Designing a nanobody against an FHA domain-containing protein

A surface that mixes greasy and charged groups poses a double problem. A binder gains by covering hydrocarbon, but it pays for every charge that it strips of water without supplying a partner. Our target, an FHA domain-containing protein from Myxococcia, has such a site: its strands carry leucines among arginines, and the nearby loops add prolines and acidic residues. The binder is a nanobody, a single antibody domain with the loops CDR1, CDR2 and CDR3 mounted on a framework. None of these binders was made or assayed, so all structures and binding effects are predictions.

Target sequence: MKSFLVSQLARTYPGAGGAAGPEAFVRAHPHAWVLWEPGAWRPPGKSTTTVVALPQVAADARAGEALALALEGRPDAPGRVRLGRAPECELVINDGTLSSVHLLFLREPGGAPGGGWTVRDGGSRNGSWLDGVRLAPGQPQALASGARLQAAQVSLTFYTPEGLLERLRGVAAPRP

Starting nanobody: EVQLVESGGGLVQAGGSLRLSCVASGISFISDDLAWYRQPPGNERDWVATIFDTSPWYADSVKGRFTVSRDNAKNTLYLQMNSLEPEDTATYYCWDYDKEIWGQGTLVTVSS

Folding the sequences together gives this model.
């Protein structure tokens, strides 16, 4: 699983800077993304909330930055991603408010790596919401780029590769 | 190659029951997340039920009437369909989310 600070991606792929920048981003990252939004996320340490499966957080990471997570399954199950506290999940978020398997992301039949994903609540204790609407357990909901998910106290945003690139342009927008 | 083969479809009277099977050959789907979809005549495929790990989930239109289950020893996914209605008439397909493959389909016709 790949993870990046949004600020690191913005510095690596300056949005409107050059023709190679935007196309290079989508070529390097054709998969969909889940951003763990600012809030309860903390840099790795001895505290309660850590990103266990994502060892590549920059040493100067600060509280309040978004963390971009690649939405990619295992090689033998590329269209299935579980998110939760359990170490068996493809996206492990060590937050005490999450269930062991809180969200299930499935690439629907005919979907591409960057799109065609649905999300389901996995029978979570504390609930899940998509764009403010409660998810019924096990019911599939299609994900559009920019869709906002709330899993217990964890705030997430889904992006296509193109959608994340647009978000990066907002972060990297130069000031004279 | 991996194949999924559905069976158990047929003609049944309204109020009747059928059990569908989906058998994997050439590979195991024991740990996979599996689903049933159906395609009514002239319509798009609709989700019916999913089983992930041991937890079954159902579309609202079939909840309480249909039961999805698996028998890992037989490498088989089942759909028990009770209290069938004419609106349940469709070709039923199994889907493997992990391997991203369809079964070939089995036709269920519910007559009044």
């Amino acid at each position: 699983m790949k993870s990046f600070l949004v600020s690191q991606l913005a510095r690596t792929y300056p949005g409107a800077g050059g023709a190679a920048g935007p196309e290079a981003f989508v070529r390097a990252h054709p998969h969909a993304w889940v951003l763990w939004e600012p809030g309860a996320w903390r840099p790795p340490g001895k505290s309660t909330t850590t990103v266990v499966a994502l060892p590549q957080v920059a040493a100067d990471a600060r509280a309040g930055e978004a963390l971009a997570l690649a939405l990619e399954g295992r090689p033998d199950a590329p269209g299935r991603v579980r998110l939760g506290r359990a170490p068996e999940c493809e996206l492990v978020i060590n937050d005490g408010t999450l269930s062991s398997v809180h969200l299930l992301f499935l690439r629907e039949p005919g979907g591409a790596p960057g799109g065609g994903w649905t999300v389901r609540d996995g029978g979570s204790r504390n609930g899940s919401w998509l764009d403010g609407v409660r998810l019924a357990p096990g019911q599939p909901q299609a994900l559009a780029s920019g869709a906002r998910l709330q899993a217990a106290q964890v705030s997430l945003t889904f992006y296509t590769p193109e959608g994340l690139l647009e978000r990066l342009r907002g972060v990297a927008a130069p000031r004279p | 190659e991996v194949q999924l083969v559905e069976s158990g479809g047929g003609l049944v009277q309204a109020g009747g029951s059928l059990r569908l099977s989906c058998v994997a050959s050439g590979i195991s789907f024991i740990s996979d997340d599996l689903a049933w979809y159906r395609q009514p005549p002239g319509n798009e495929r609709d989700w019916v039920a999913t089983i992930f790990d041991t937890s079954p989930w159902y579309a609202d239109s079939v909840k309480g009437r249909f039961t999805v289950s698996r028998d890992n020893a037989k490498n088989t996914l089942y759909l028990q369909m009770n209290s069938l209605e004419p609106e349940d008439t469709a070709t039923y397909y199994c889907w493997d989310y992990d391997k991203e493959i369809w079964g070939q389909g089995t036709l269920v016709t519910v007559s009044s």

Residues are numbered sequentially along each chain, without an antibody numbering scheme. Each step mutates the best design so far, called the parent, and is compared with it. The first parent is the starting nanobody, which cannot be placed on the target with confidence.

Step 1 is S31Y/Y97W, in CDR1 and CDR3, and computed binding goes down. Both mutations add aromatic bulk, which can bury more surface if there is room for it. Neither parent nor variant has a reliable placement, so contacts cannot explain the loss. The parent stays.

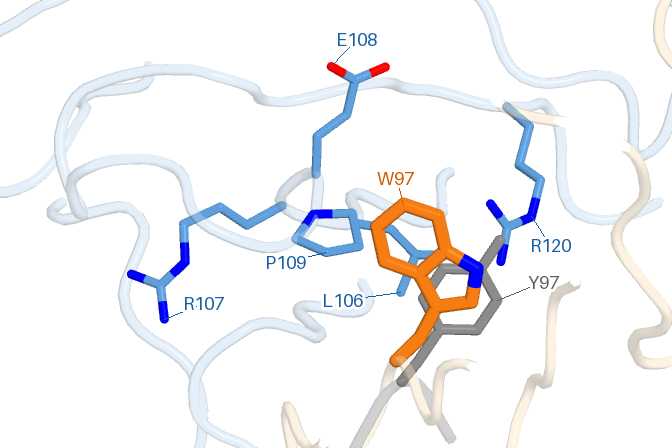
Y97W is shown with target L106, R107, E108, P109 and R120, with the old side chain in gray, the new one in orange and target residues in blue. The close-ups each come from a single predicted structure, whose polar contacts are dashed; the text follows the consensus of the predictions, so the two can differ.

Step 2, F52R/Y97G, is inferior by the score. CDR2 trades a hydrophobic ring for a positive charge, while CDR3 loses a ring and gains backbone freedom. Lost packing surface is a possible cause, but the binding geometry is too uncertain to say.

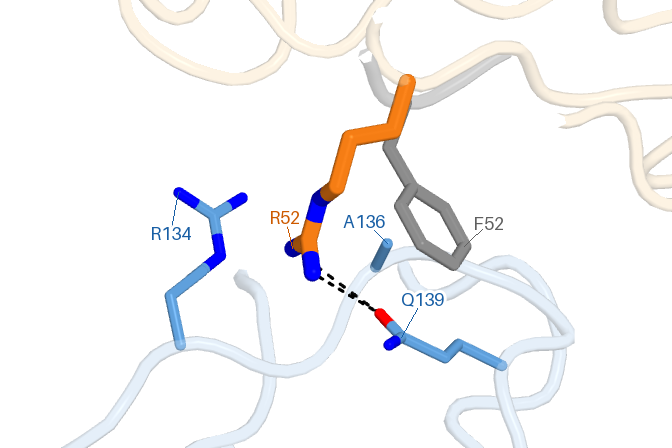
F52R appears with target R134, A136 and Q139, with the parent laid onto the variant's pose.

Step 3 makes F29S/W57Y, and computed binding is about unchanged. A CDR1 phenylalanine becomes small and polar, and a CDR2 tryptophan becomes a smaller aromatic. There is still no dependable pose, and neither mutation is kept.

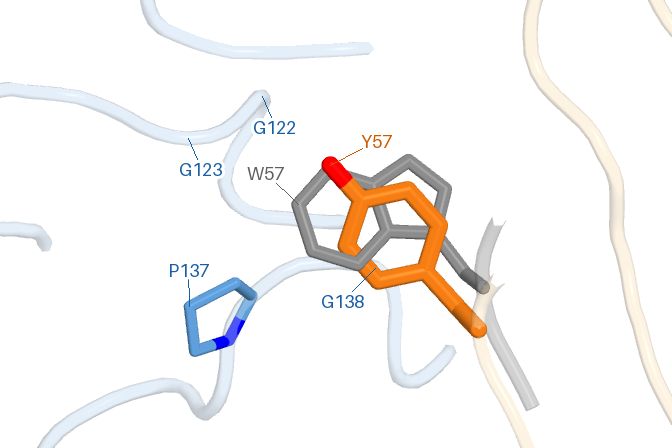
W57Y is drawn with target G122, G123, P137 and G138.

With F52L/Y97S/D98G in step 4, computed binding falls. The variant removes rings from CDR2 and CDR3, along with a CDR3 negative charge. Its position on the target remains unresolved, so we cannot trace the result to any contact.

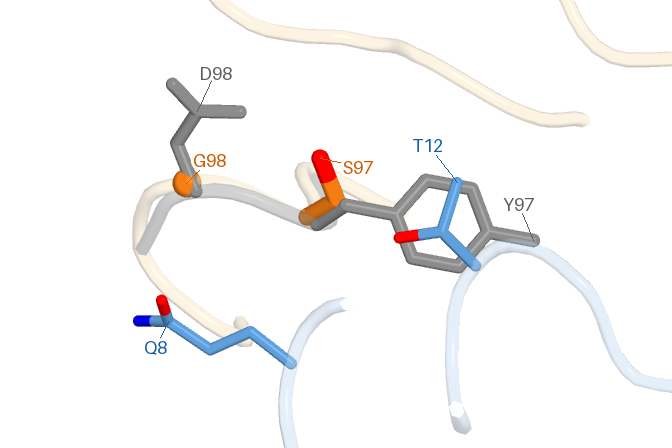
D98G and Y97S are shown with target Q8 and T12, with the parent laid onto the variant's pose.

Step 5, D53G/T54S/W57Y, lies entirely in CDR2 and is roughly level with the parent by the score. The new Y57 rests against target P137 and G138, while G53 and S54 make no consistent contact. Being able to describe a contact does not by itself make a design superior, and the starting nanobody remains the parent.

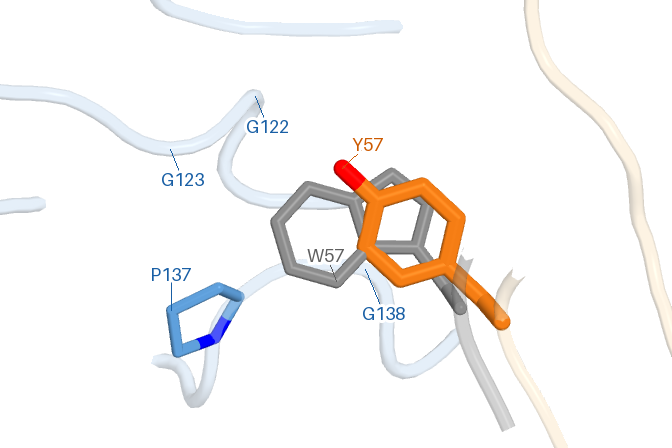
W57Y appears beside target G122, G123, P137 and G138.

Step 6 introduces Y58W/D98V, and the modelled interface improves. Where the parent had no settled placement, W58 in CDR2 now makes a backbone hydrogen bond with target Q139, and V98 in CDR3 packs against target A77. Valine plausibly suits an alanine neighbour better than aspartate does, since a carboxylate is costly to remove from water. The mutations arrive together, however, so neither can claim the credit. Both are carried forward.

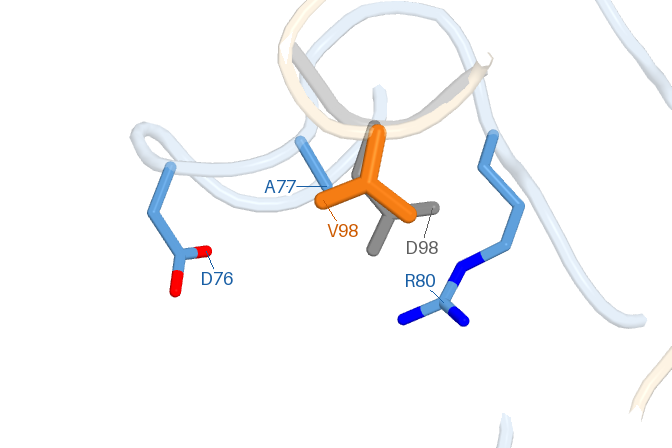
D98V is shown with target D76, A77 and R80.

In step 7, W57Y/V98Y sends computed binding sharply down. The parent's W57 lies against target P137 and G138, and its V98 against target A77, but the variant can no longer be placed reliably. W57Y appeared in earlier neutral combinations, which casts some suspicion on the larger residue at 98, although those comparisons used a different parent.

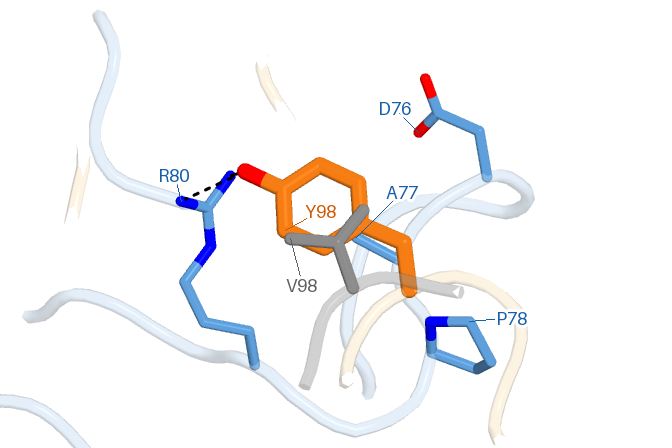
V98Y is drawn with target D76, A77, P78 and R80.

Step 8 is F52L/Y97F/V98L, and the modelled interface deteriorates. In the parent, F52 covers target V101 and L104, Y97 meets target L106, and V98 meets target A77. Every replacement is hydrophobic and looks conservative, yet the pose becomes uncertain. This suggests that shape, or the tyrosine hydroxyl, matters as well as greasiness.

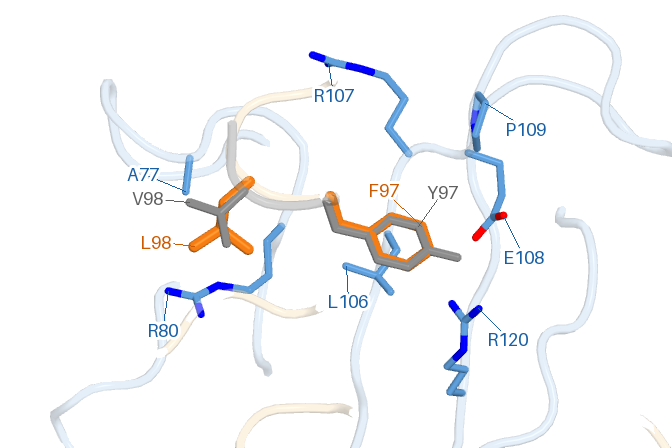
Y97F and V98L appear with target A77, R80, L106 through P109, and R120.

Step 9, W95G/Y97I/V98I, is far inferior by the score. CDR3 gives up the tryptophan that lay on target P109 and the tyrosine that lay on target L106, and the valine beside target A77 grows. No trustworthy pose remains, perhaps because glycine and isoleucine cannot replace such broad, flat surfaces.

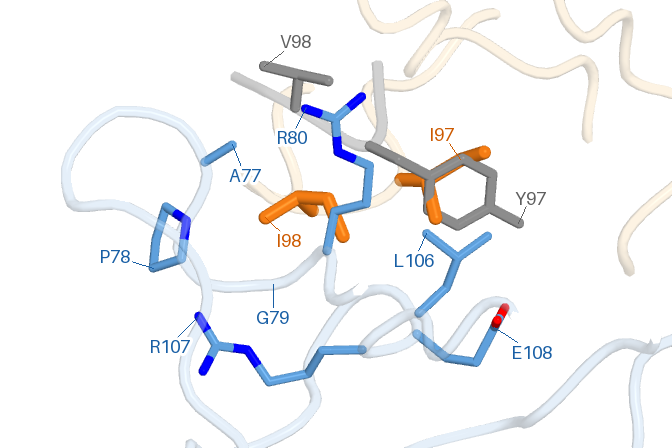
Y97I and V98I are shown with target A77 through R80 and L106 through E108, with the variant laid onto the parent's pose.

Step 10 makes T50K/W95Y/E100M, and the modelled interface improves greatly. In CDR2, T50 only grazed target R120, whereas K50 forms a salt bridge with target E108. In CDR3, Y95 keeps a ring against target P109. E100 had a salt bridge with target R107, and M100 replaces it with packing against target P78, G79 and R107. An arginine has a hydrocarbon stem as well as a charged tip, so a flexible nonpolar side chain can be a reasonable partner.

The pose also shifts. Binder D33 moves its salt bridge from target R80 to R120 and gains packing on L106. Binder F52 leaves target L104 and picks up L106, while binder W47 loses touch with target P140. The gain belongs to this whole rearrangement, and the triple mutant becomes the parent.

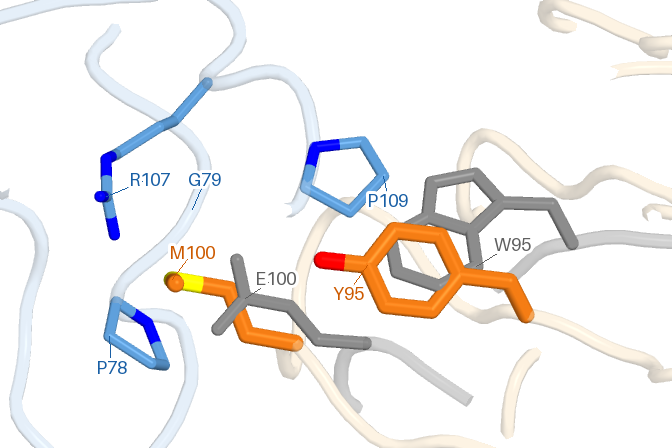
E100M and W95Y are drawn with target P78, G79, R107 and P109.

Under Y95M/V98L, step 11, computed binding drops steeply. M95 still touches target P109. L98, like the valine before it, packs against target A77 and R80 and makes a main-chain hydrogen bond with the backbone of target G79. Binder W57 even gains packing and a hydrogen bond at target G138, and M100 reaches target P109. These contacts do not explain the loss, a reminder that touching the same residues need not mean fitting them equally well.

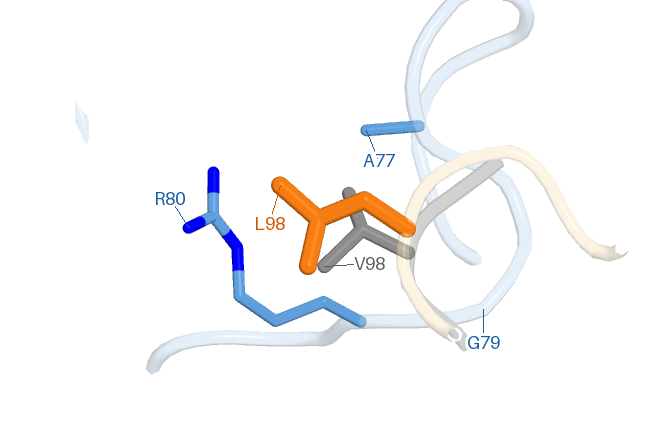
V98L is shown with target A77, G79 and R80.

Step 12, D33Y/V98Y, is superior by the score. In CDR1, position 33 gives up its salt bridge with target R120, keeps L106 and extends to P140. Y98 retains the backbone bond to target G79 and the packing on R80, but exchanges A77 for L106. Nearby, binder F52 regains target L104 and loses P140, and binder Y97 leaves target L106.

Both new rings thus meet the same leucine, and covering it may repay the lost salt bridge. Recall that V98Y was part of a large loss in step 7. Its value may depend on the shifted pose or on the accompanying mutations. This variant is the new parent.

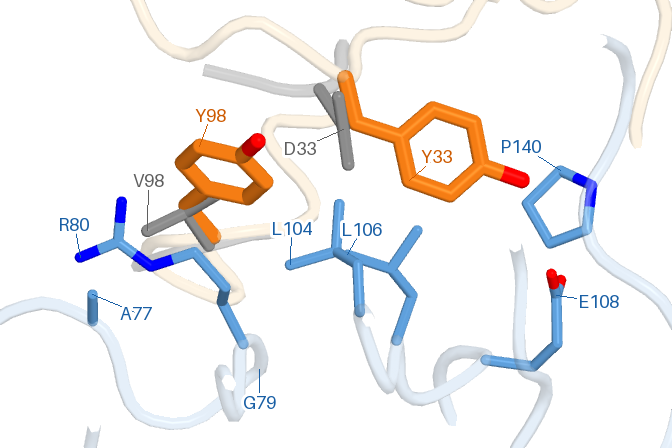
V98Y and D33Y appear with target A77, G79, R80, L104, L106, E108 and P140.

Step 13 is Y33I/Y98E, and the modelled interface deteriorates badly. I33 touches target L104 and L106 but no longer reaches P140. E98 keeps the backbone bond to target G79, packs against A77 and R80, and forms a salt bridge with R80, but it leaves L106. Binder W57 moves from target P140 to G138, and binder Y97 from target P109 to L106. A reasonable inference is that the new charge pair cannot make up for lost ring packing on the leucine and prolines.

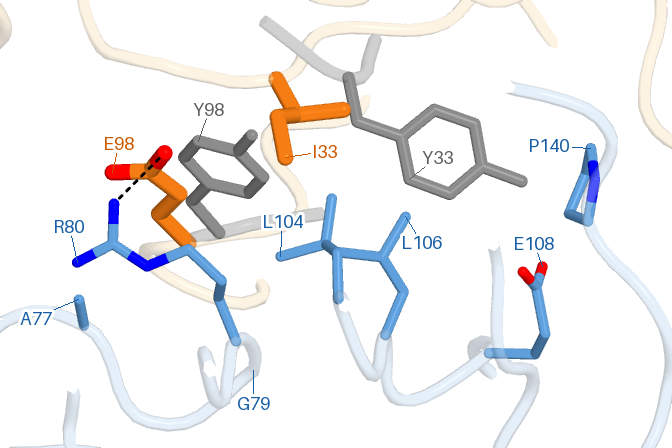
Y98E and Y33I are drawn with target A77, G79, R80, L104, L106, E108 and P140.

In step 14, K50Y/F52W/Y95R takes computed binding far down. The variant removes the lysine paired with target E108, enlarges the ring seated on target L104, L106 and R120, and puts a charge where tyrosine met target P109. Any of these could be harmful, and without a credible pose we cannot separate them.

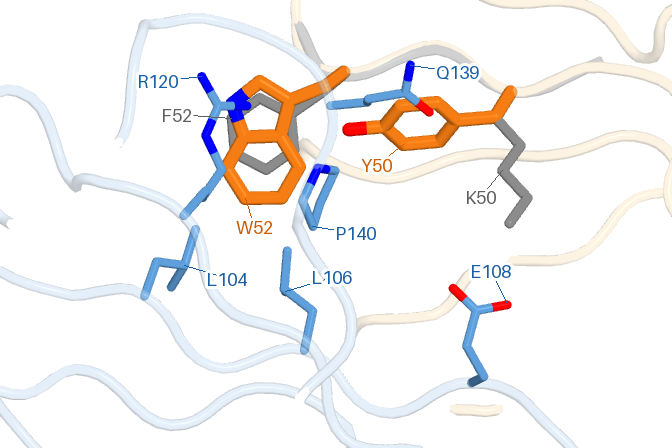
F52W and K50Y are shown with target L104, L106, E108, R120, Q139 and P140, with the variant laid onto the parent's pose.

Step 15, Y33F/F52V/Y97K, is much inferior by the score. The parent's Y97 hydrogen-bonds to target E108 and lies against E108 and P109. Lysine could in principle pair with that glutamate, but the variant has no well-defined placement. It also shrinks the side chain over the target leucines at 52 and removes the hydroxyl at 33, so the cause remains open.

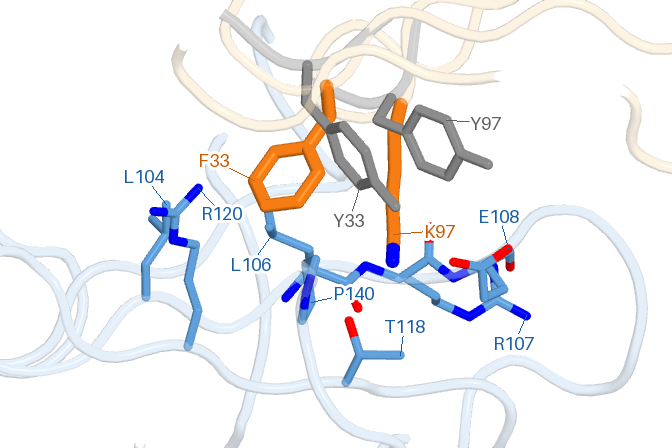
Y97K and Y33F appear with target L104, L106, R107, E108, T118, R120 and P140, with the variant laid onto the parent's pose.

With F52Q/Y95V/K99Y in step 16, the modelled interface deteriorates severely. A polar amide replaces the ring on target L104, L106 and R120, and a short branched side chain replaces the ring on target P109. K99, in CDR3, only brushed target D76, A77 and P78. The lost rings are therefore the likelier cause, though the variant's pose is too doubtful to confirm it.

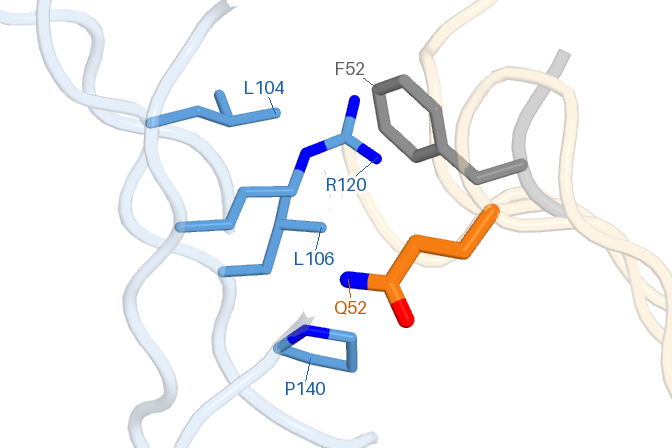
F52Q is shown with target L104, L106, R120 and P140.

The best design overall comes from step 12. It carries D33Y/T50K/Y58W/W95Y/D98Y/E100M relative to the start, its computed binding is far higher, and its interface is predicted with confidence.

Final nanobody: EVQLVESGGGLVQAGGSLRLSCVASGISFISDYLAWYRQPPGNERDWVAKIFDTSPWWADSVKGRFTVSRDNAKNTLYLQMNSLEPEDTATYYCYDYYKMIWGQGTLVTVSS

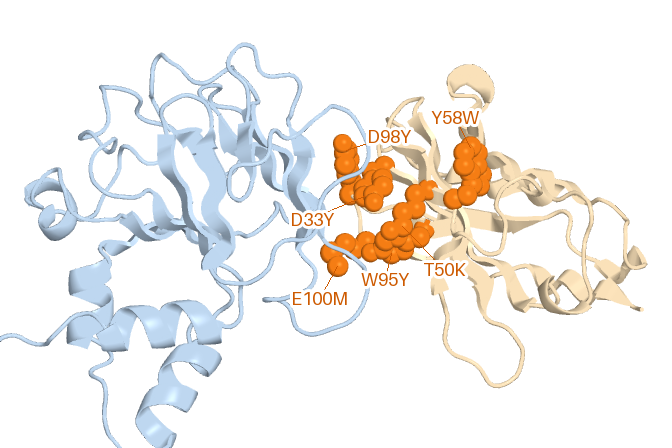
The whole final complex is shown with the target in pale blue, the binder in pale orange and the side chains that differ from the start as orange spheres.

For this target, the predictions favor aromatic cover over the leucines and prolines. Binder Y33, F52 and Y98 gather around target L106, with F52 also on L104 and R120. Binder Y95 and Y97, joined by framework Y37 and W102, surround target P109, while binder W57 and Y33 meet target P140. Within this packing, target E108 receives polar partners: a salt bridge from binder K50 and hydrogen bonds from Y37 and Y97. The target loop around G79 is met by the backbone of binder residue 98 and the flexible, nonpolar M100.

The predictions argue against giving up the rings at binder positions 33, 52, 95 and 97. Even swaps for other aromatics at 33, 52 and 97 occur only in inferior variants, although always alongside other mutations. They also give no encouragement to placing an acid opposite each target arginine, since the favored design has neutral side chains at 33, 98 and 100, where acids could form salt bridges. What they favor is packing against those arginines, with the charge pairing reserved for the target's glutamate E108.